A minibinder for the PTS system fructose-specific EIIABC component

This site on the bacterial PTS system fructose-specific EIIABC component mixes greasy side chains with charged and polar ones. A binder has to cover the former without stripping the latter of water and leaving them unpartnered. Here a 65-residue minibinder approaches with a helix and neighbouring strands. All structures and binding effects below are computed, and none is measured.

Target sequence: MILQNAFKPATIKIGLESEDKDELLEELIDVLAKNYPGGMVFPRESVLKALWAREEKMSTGIYKGVAVPHATVDGIDSLRGVLGISKKGIEYESLDGNPVYLVFLLVSPPSEAEIHLDALKQIALLIQDSLLLENLMKAATPEKVYSLIRGFEESIGAM

Starting binder, the first running best: MSSELKITPLKDEDEKNAVARISYDGSELILYRHDDGTFSYEVEDGELKNIMGLASHMYIDVNLN

Structure prediction before any mutation:
């Protein structure tokens, strides 16, 4: 249930407004901050710095419009994510030179490194399914996106 | 037919700066780690697939420390 916990309707944004990577990371971090638990301090500057530091190792824009910006960050309480969908595309400096339309952001504390890697593996399996990817891209509501993710995780964990 | 995702560690004696060969479904890439701490890749056969790109990032994440 890793992806269902990281990507809830409140942290799913359809119609990303950003036009480039810098704006996108700020936009996604705003969603995280807005939905961070009350009574806890969201470490915005540390999160942004960690995401850029990781991005500089090799672009997380991979192939045919998908990006997975991710980092481990001291001060984050647990694995957290934002799923974003852009209708017009984002200039992300992707490895294949294409604009990005679907973004999976993940941040976690160092103590959850294994859970973080498992989330990336599940995202890899999810985006290999071309029908599921198409359905995600055309979903009209965060609740529909969440339902697709839940259905995927149930299909791989159905024991 | 199908192919498994395979990650084969590489050493300096194989190719300078090459750290892994990643293959999937008839495609193959070599992942490089440079002295400045950045990474790059070269597709040796086929094309870059999403799972190979994520596998490269997972390799980077495990080996940052």
């Amino acid at each position: 249930m890793i992806l269902q916990n990281a990507f809830k309707p409140a942290t799913i944004k359809i119609g990303l407004e950003s036009e480039d990577k810098d704006e996108l990371l700020e936009e996604l971090i705003d969603v995280l901050a807005k939905n961070y638990p009350g009574g806890m301090v969201f470490p915005r500057e540390s999160v942004l710095k960690a995401l850029w530091a990781r991005e500089e190792k090799m672009s997380t824009g991979i192939y045919k419009g998908v990006a997975v910006p991710h980092a481990t960050v001291d001060g984050i309480d647990s694995l957290r994510g934002v799923l974003g969908i852009s209708k017009k595309g984002i200039e992300y400096e992707s490895l294949d030179g294409n604009p990005v339309y679907l973004v999976f952001l993940l941040v976690s504390p160092p103590s959850e490194a294994e859970i973080h890697l498992d989330a990336l593996k599940q995202i890899a399996l999810l985006i290999q399914d071309s029908l599921l990817l198409e359905n995600l891209m055309k979903a009209a509501t965060p609740e529909k996106v969440y339902s697709l993710i839940r259905g995927f995780e149930e299909s791989i964990g159905a024991m | 037919m199908s192919s498994e995702l395979k990650i084969t560690p590489l050493k300096d004696e194989d190719e300078k700066n090459a750290v892994a060969r990643i293959s999937y479904d008839g495609s193959e890439l070599i992942l490089y780690r440079h002295d400045d701490g950045t990474f790059s890749y070269e597709v040796e056969d086929g094309e870059l697939k999403n799972i190979m790109g994520l596998a490269s990032h997972m390799y980077i994440d495990v080996n940052l420390n």

Mutant 1. I60D puts an acid in place of a helix isoleucine that rests against target R54 and M58. The variant is predicted to perform far worse than the running best. It has no reliable pose, but a charge probably suits the target methionine poorly, even with arginine nearby.

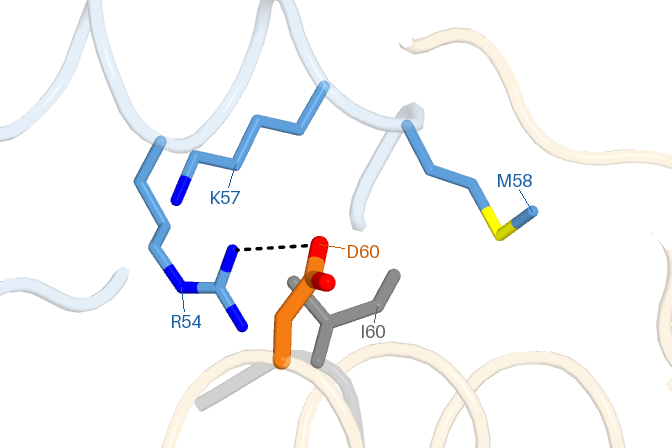
I60D beside target R54, K57 and M58, with the old side chain gray, the new one orange and target residues blue. These views use one predicted model apiece and draw its polar contacts as dashes; the text goes by what most predictions agree on, which may be fewer bonds.

Mutant 2. Consider I60A, which trims the same contact with target R54 and M58. Predicted affinity is sharply lowered. Alanine brings no charge, so losing hydrophobic bulk seems damaging in itself.

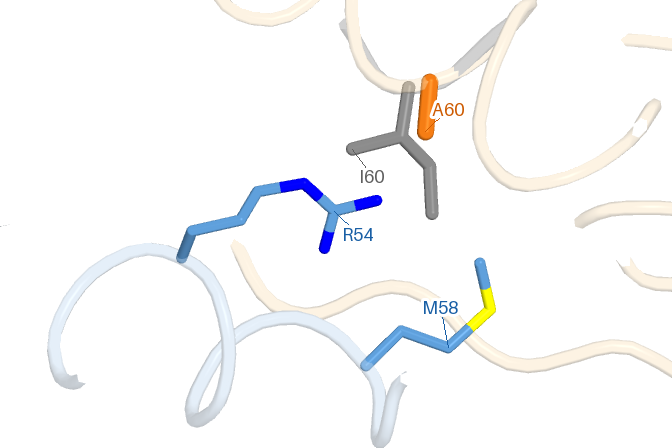
I60A with target R54 and M58.

Mutant 3. H57Q replaces a helix histidine that hydrogen-bonds to target R54 and the S59 backbone while touching target M58, T60 and H70. The modelled interface is likely worse than the running best's. Glutamine's placement is uncertain; it can form hydrogen bonds, but presumably cannot match the ring's packing.

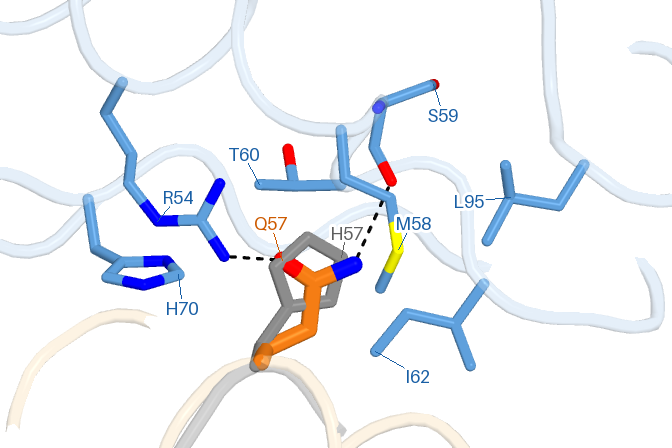
H57Q among target R54, M58, S59, T60 and H70.

Mutant 4. D61S removes a helix aspartate that forms a salt bridge with target R54 and a hydrogen bond with target H70. This variant is expected to perform far worse. Short, neutral serine cannot supply the charge pairing, which probably explains the loss.

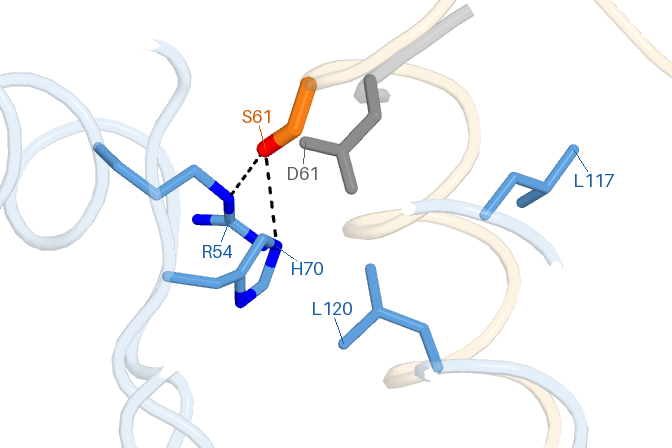
D61S near target R54, H70, L117 and L120.

Mutant 5. Consider T38S+I51E. On the binder, strand residue T38 grazes target E56 and K57, while helix residue I51 meets target Q128 through packing and a backbone hydrogen bond. Computed affinity is lowered, and no dependable pose emerges. Glutamate may spoil the packing, though neither mutation is tested alone.

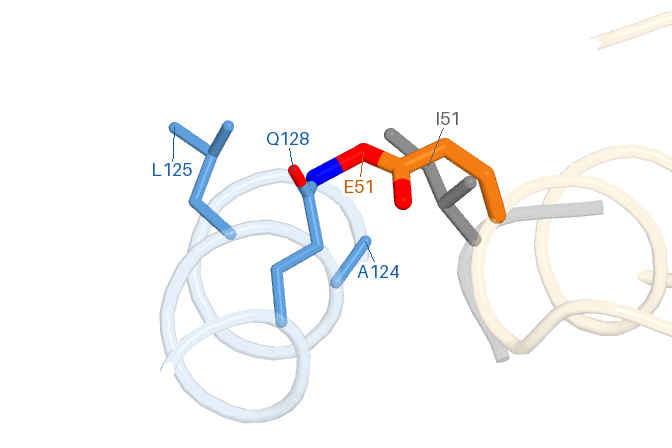
I51E beside target A124, L125 and Q128.

Mutant 6. D61I gives target R54 and H70 a hydrocarbon in place of their aspartate partner. The predicted interface is far worse. As with serine, the likely cause is the missing carboxylate, and isoleucine's side chain cannot even hydrogen-bond.

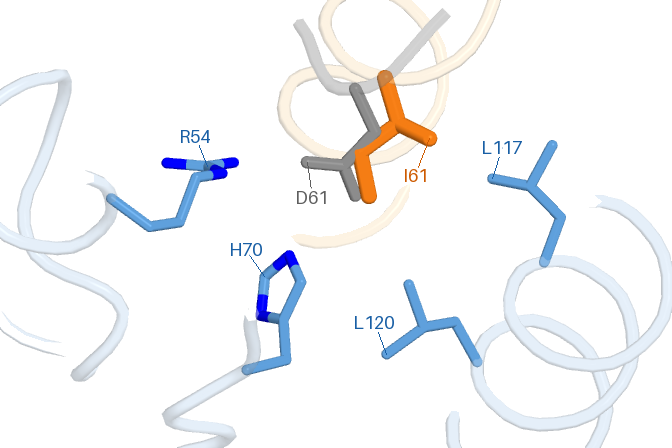
D61I laid onto the earlier design's pose, with target R54 and H70.

Mutant 7. F39D+S40T+N50Q alters both strand and helix. Binder F39 pairs backbones with target K57 and leans on target K57 and M58; binder S40 skims that methionine. Binder N50 hydrogen-bonds to the target Y63 backbone and touches Y63 and I127. The variant is predicted to perform far worse. With no trustworthy pose and three mutations, the cause stays open.

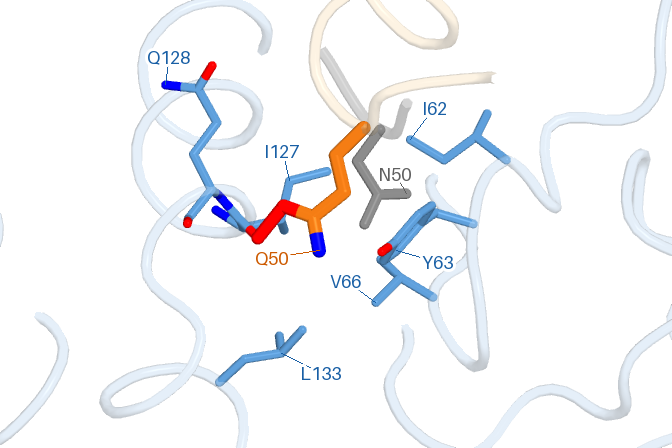
N50Q with target I62, Y63, I127 and Q128.

Mutant 8. Consider D61T+L64Y, changing the partner of target R54 and H70 along with a loop leucine that lies against target K57. Expected affinity is lowered. The new contacts are uncertain, but losing the salt bridge again offers an explanation.

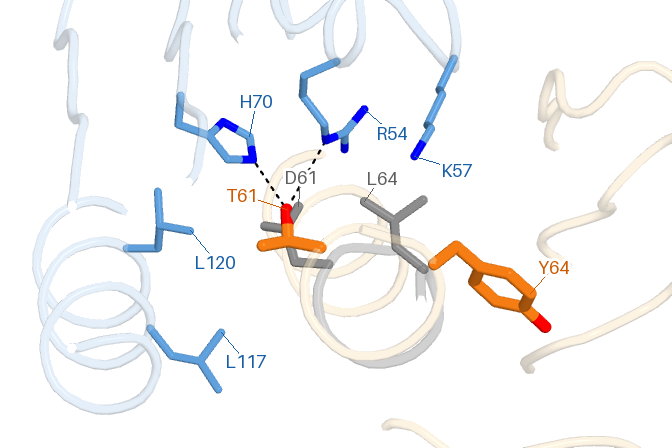
D61T+L64Y near target R54, K57 and H70.

Mutant 9. N50A removes the amide that bonds to the target Y63 backbone and sits against Y63 and I127. The modelled interface is likely better, and this becomes the running best. Alanine keeps both packing partners and adds target Q128, including a backbone hydrogen bond. Other contacts shift: binder I51, for example, trades packing on target Q128 for A124. A small, helix-friendly residue may let the helix settle more comfortably.

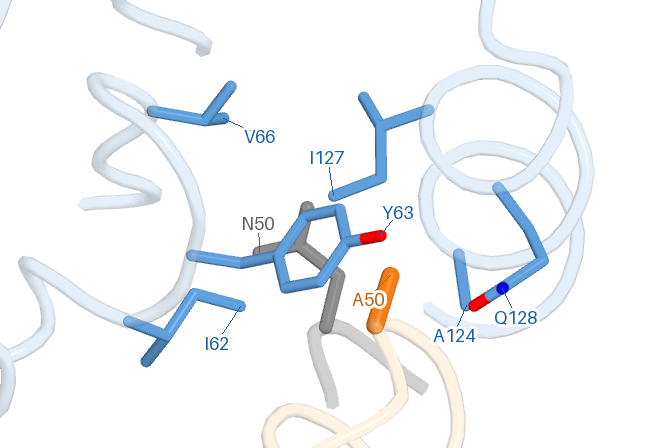
N50A among target Y63, A124, I127 and Q128.

Mutant 10. L54M changes the helix leucine nestled among target I62, V68, I123 and A124. The variant is predicted to perform better and is carried forward. Methionine keeps those neighbours and reaches target L120, while binder I51 picks up target L125. The longer, flexible chain probably fills this hydrophobic pocket more fully.

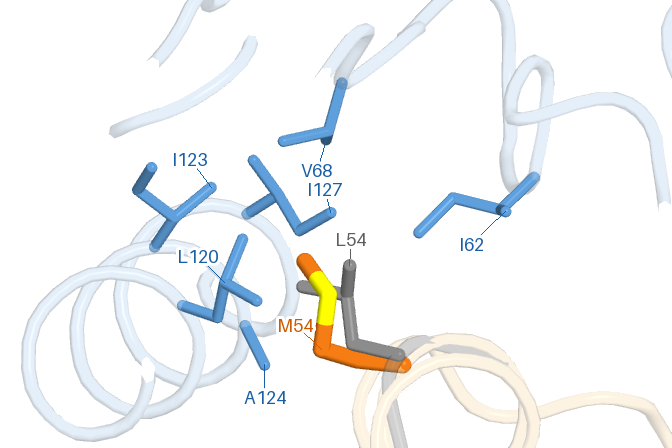
L54M with target I62, V68, L120, I123 and A124.

Mutant 11. Consider D61I+V62I, which replaces the aspartate at target R54 and H70 and enlarges the helix valine touching target L117. Predicted affinity drops steeply, with no clear pose. D61I was costly alone, so this says little about V62I.

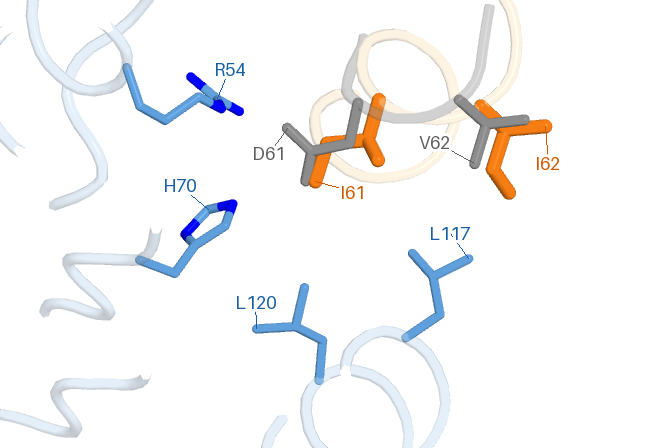
D61I+V62I laid onto the earlier design's pose, with target R54, H70 and L117.

Mutant 12. M54W puts tryptophan where methionine contacts target I62, V68, L120, I123 and A124. The computed interface is far worse. The binder cannot be placed with confidence, suggesting that a pocket suited to leucine or methionine has no room for rigid fused rings.

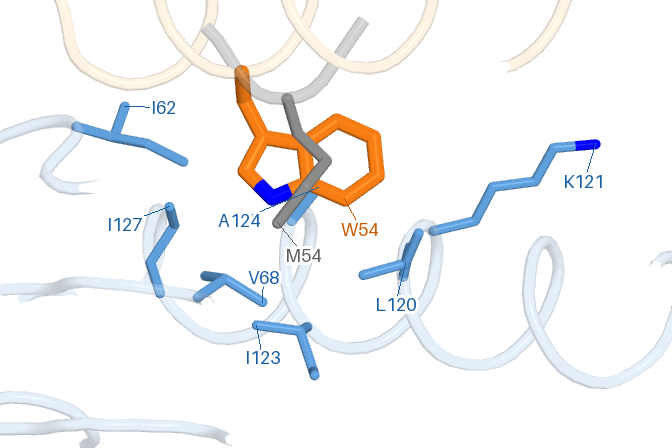
M54W among target I62, V68, L120, I123 and A124.

Mutant 13. M58Y replaces the binder's helix methionine lying across target L117, L120 and K121. The variant is expected to perform far worse. Tyrosine retains only L117, and binder M54 and H57 also lose contacts. The stiff ring probably disturbs the seating of the helix.

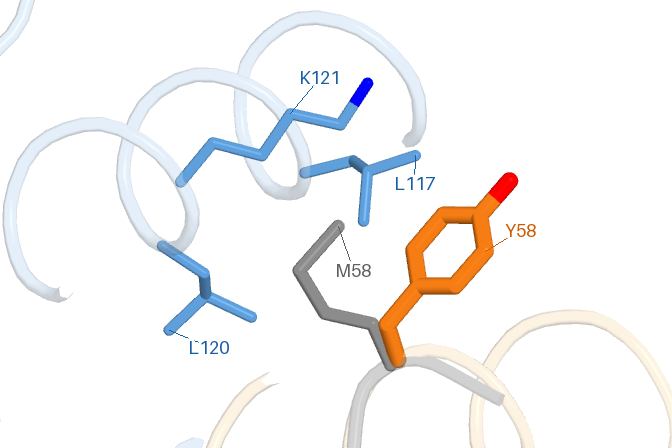
Binder M58Y against target L117, L120 and K121.

Mutant 14. Consider F39S+K49D. Binder F39 covers target K57 and M58, while loop residue K49 only brushes target Y63 and Q128. Predicted affinity is raised, and both mutations are kept. Serine preserves the backbone bond to target K57 but packs only against the methionine. Binder D49 touches and hydrogen-bonds to target Q128, and binder I60 reaches target K57. These gains may outweigh the lost ring, though neither mutation is isolated.

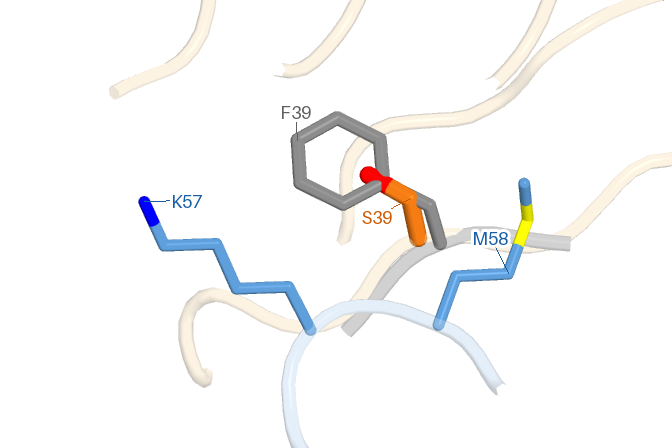
F39S beside target K57 and M58.

Mutant 15. Y41R+L48S changes a strand tyrosine resting on target L95 and a loop leucine at the fringe of target I62 and Y63. The modelled interface is likely worse. Arginine contacts target M58 and L95 and bonds to the target I62 backbone, while serine finds no lasting partner. These contacts do not explain the decline.

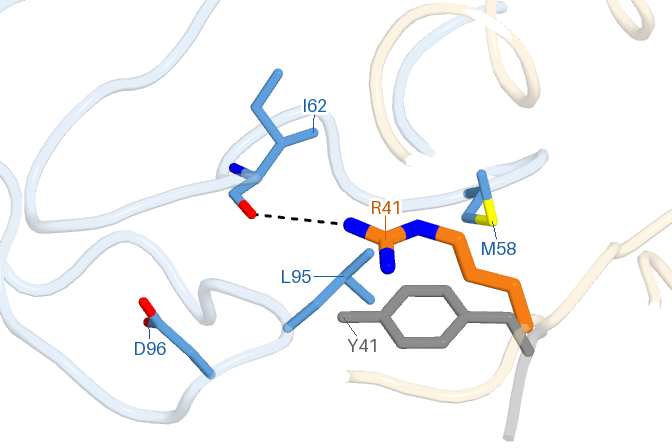
Y41R with target M58, I62, L95 and D96.

Mutant 16. S39F+S56M+L64Y changes the strand serine at target K57 and M58, a helix serine grazing that methionine, and a leucine now scarcely reaching that lysine. The variant is predicted to perform better and becomes the running best. Binder F39 again covers target K57, binder M56 meets target M58, and binder Y64 makes a backbone hydrogen bond to target K57. Fuller coverage here may offset contacts lost elsewhere, but the credit cannot be divided.

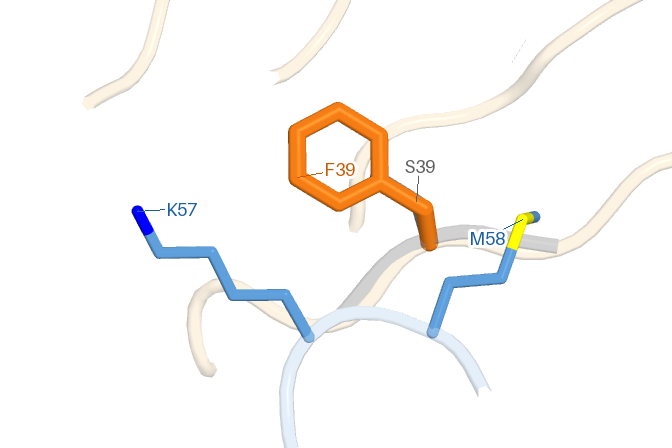
S39F against target K57 and M58.

Mutant 17. Consider A50N+H57P+M58D. These replace the alanine at target Y63, I127 and Q128, the histidine bonded to target R54 and S59, and the methionine on target L117, L120 and K121. Computed affinity is greatly lowered, with no reliable pose. Each could contribute: asparagine reverses an earlier gain, proline disrupts helices, and aspartate suits leucine neighbours poorly.

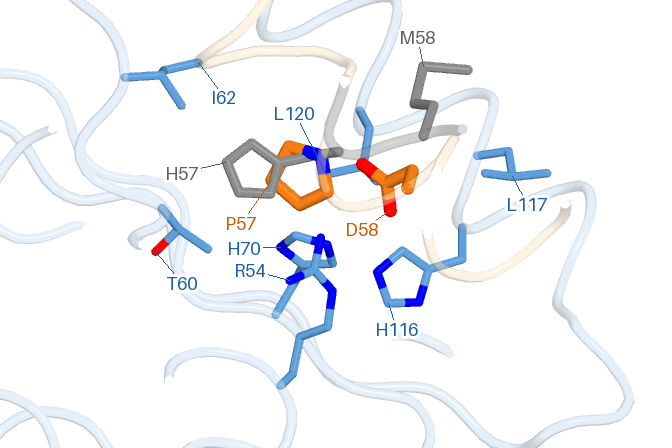
H57P+M58D laid onto the earlier design's pose, with target R54, H70, L117 and L120.

Mutant 18. D49N+D61W+Y64Q replaces the residues bonded to target Q128, to R54 and H70, and to K57, respectively. The predicted interface is far worse. Tryptophan touches target H70, A113, H116 and L117 and hydrogen-bonds to target T72, while the two new amides hardly reach the target. The added packing apparently cannot repay the lost salt bridge and hydrogen bonds.

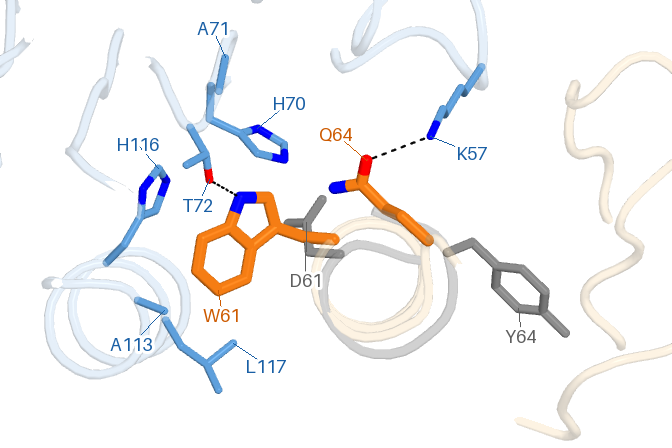
D61W+Y64Q with target K57, H70, T72, A113, H116 and L117.

The best design overall is mutant 16, which carries K49D+N50A+L54M+S56M+L64Y, with F39 restored. Its interface is confidently modelled, and it is predicted to bind far better than the start.

Final sequence: MSSELKITPLKDEDEKNAVARISYDGSELILYRHDDGTFSYEVEDGELDAIMGMAMHMYIDVNYN

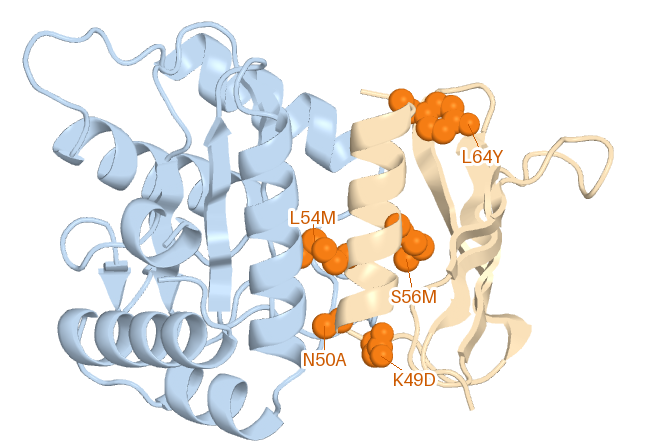
The final complex, with the target pale blue, the binder pale orange and side chains that differ from the start as orange spheres.

The predictions favor a binder helix that serves both of the site's chemistries. For the polar part, binder D61 and H57 engage target R54 and H70, with hydrophobic I60 alongside. For the greasy part, flexible methionines at binder positions 54 and 58 meet around target L120, while small A50 and nonpolar I51 sit by target Q128. At the edges, binder F39, D49, M56 and Y64 are favored, though only tested in combinations.

The predictions argue against removing the acid at binder position 61, replacing H57, shrinking I60 or making it acidic, and putting bulky rings at 54 or 58. Extra contacts alone do not guarantee better predicted binding: each side chain also has to match the shape and charge of the patch it faces.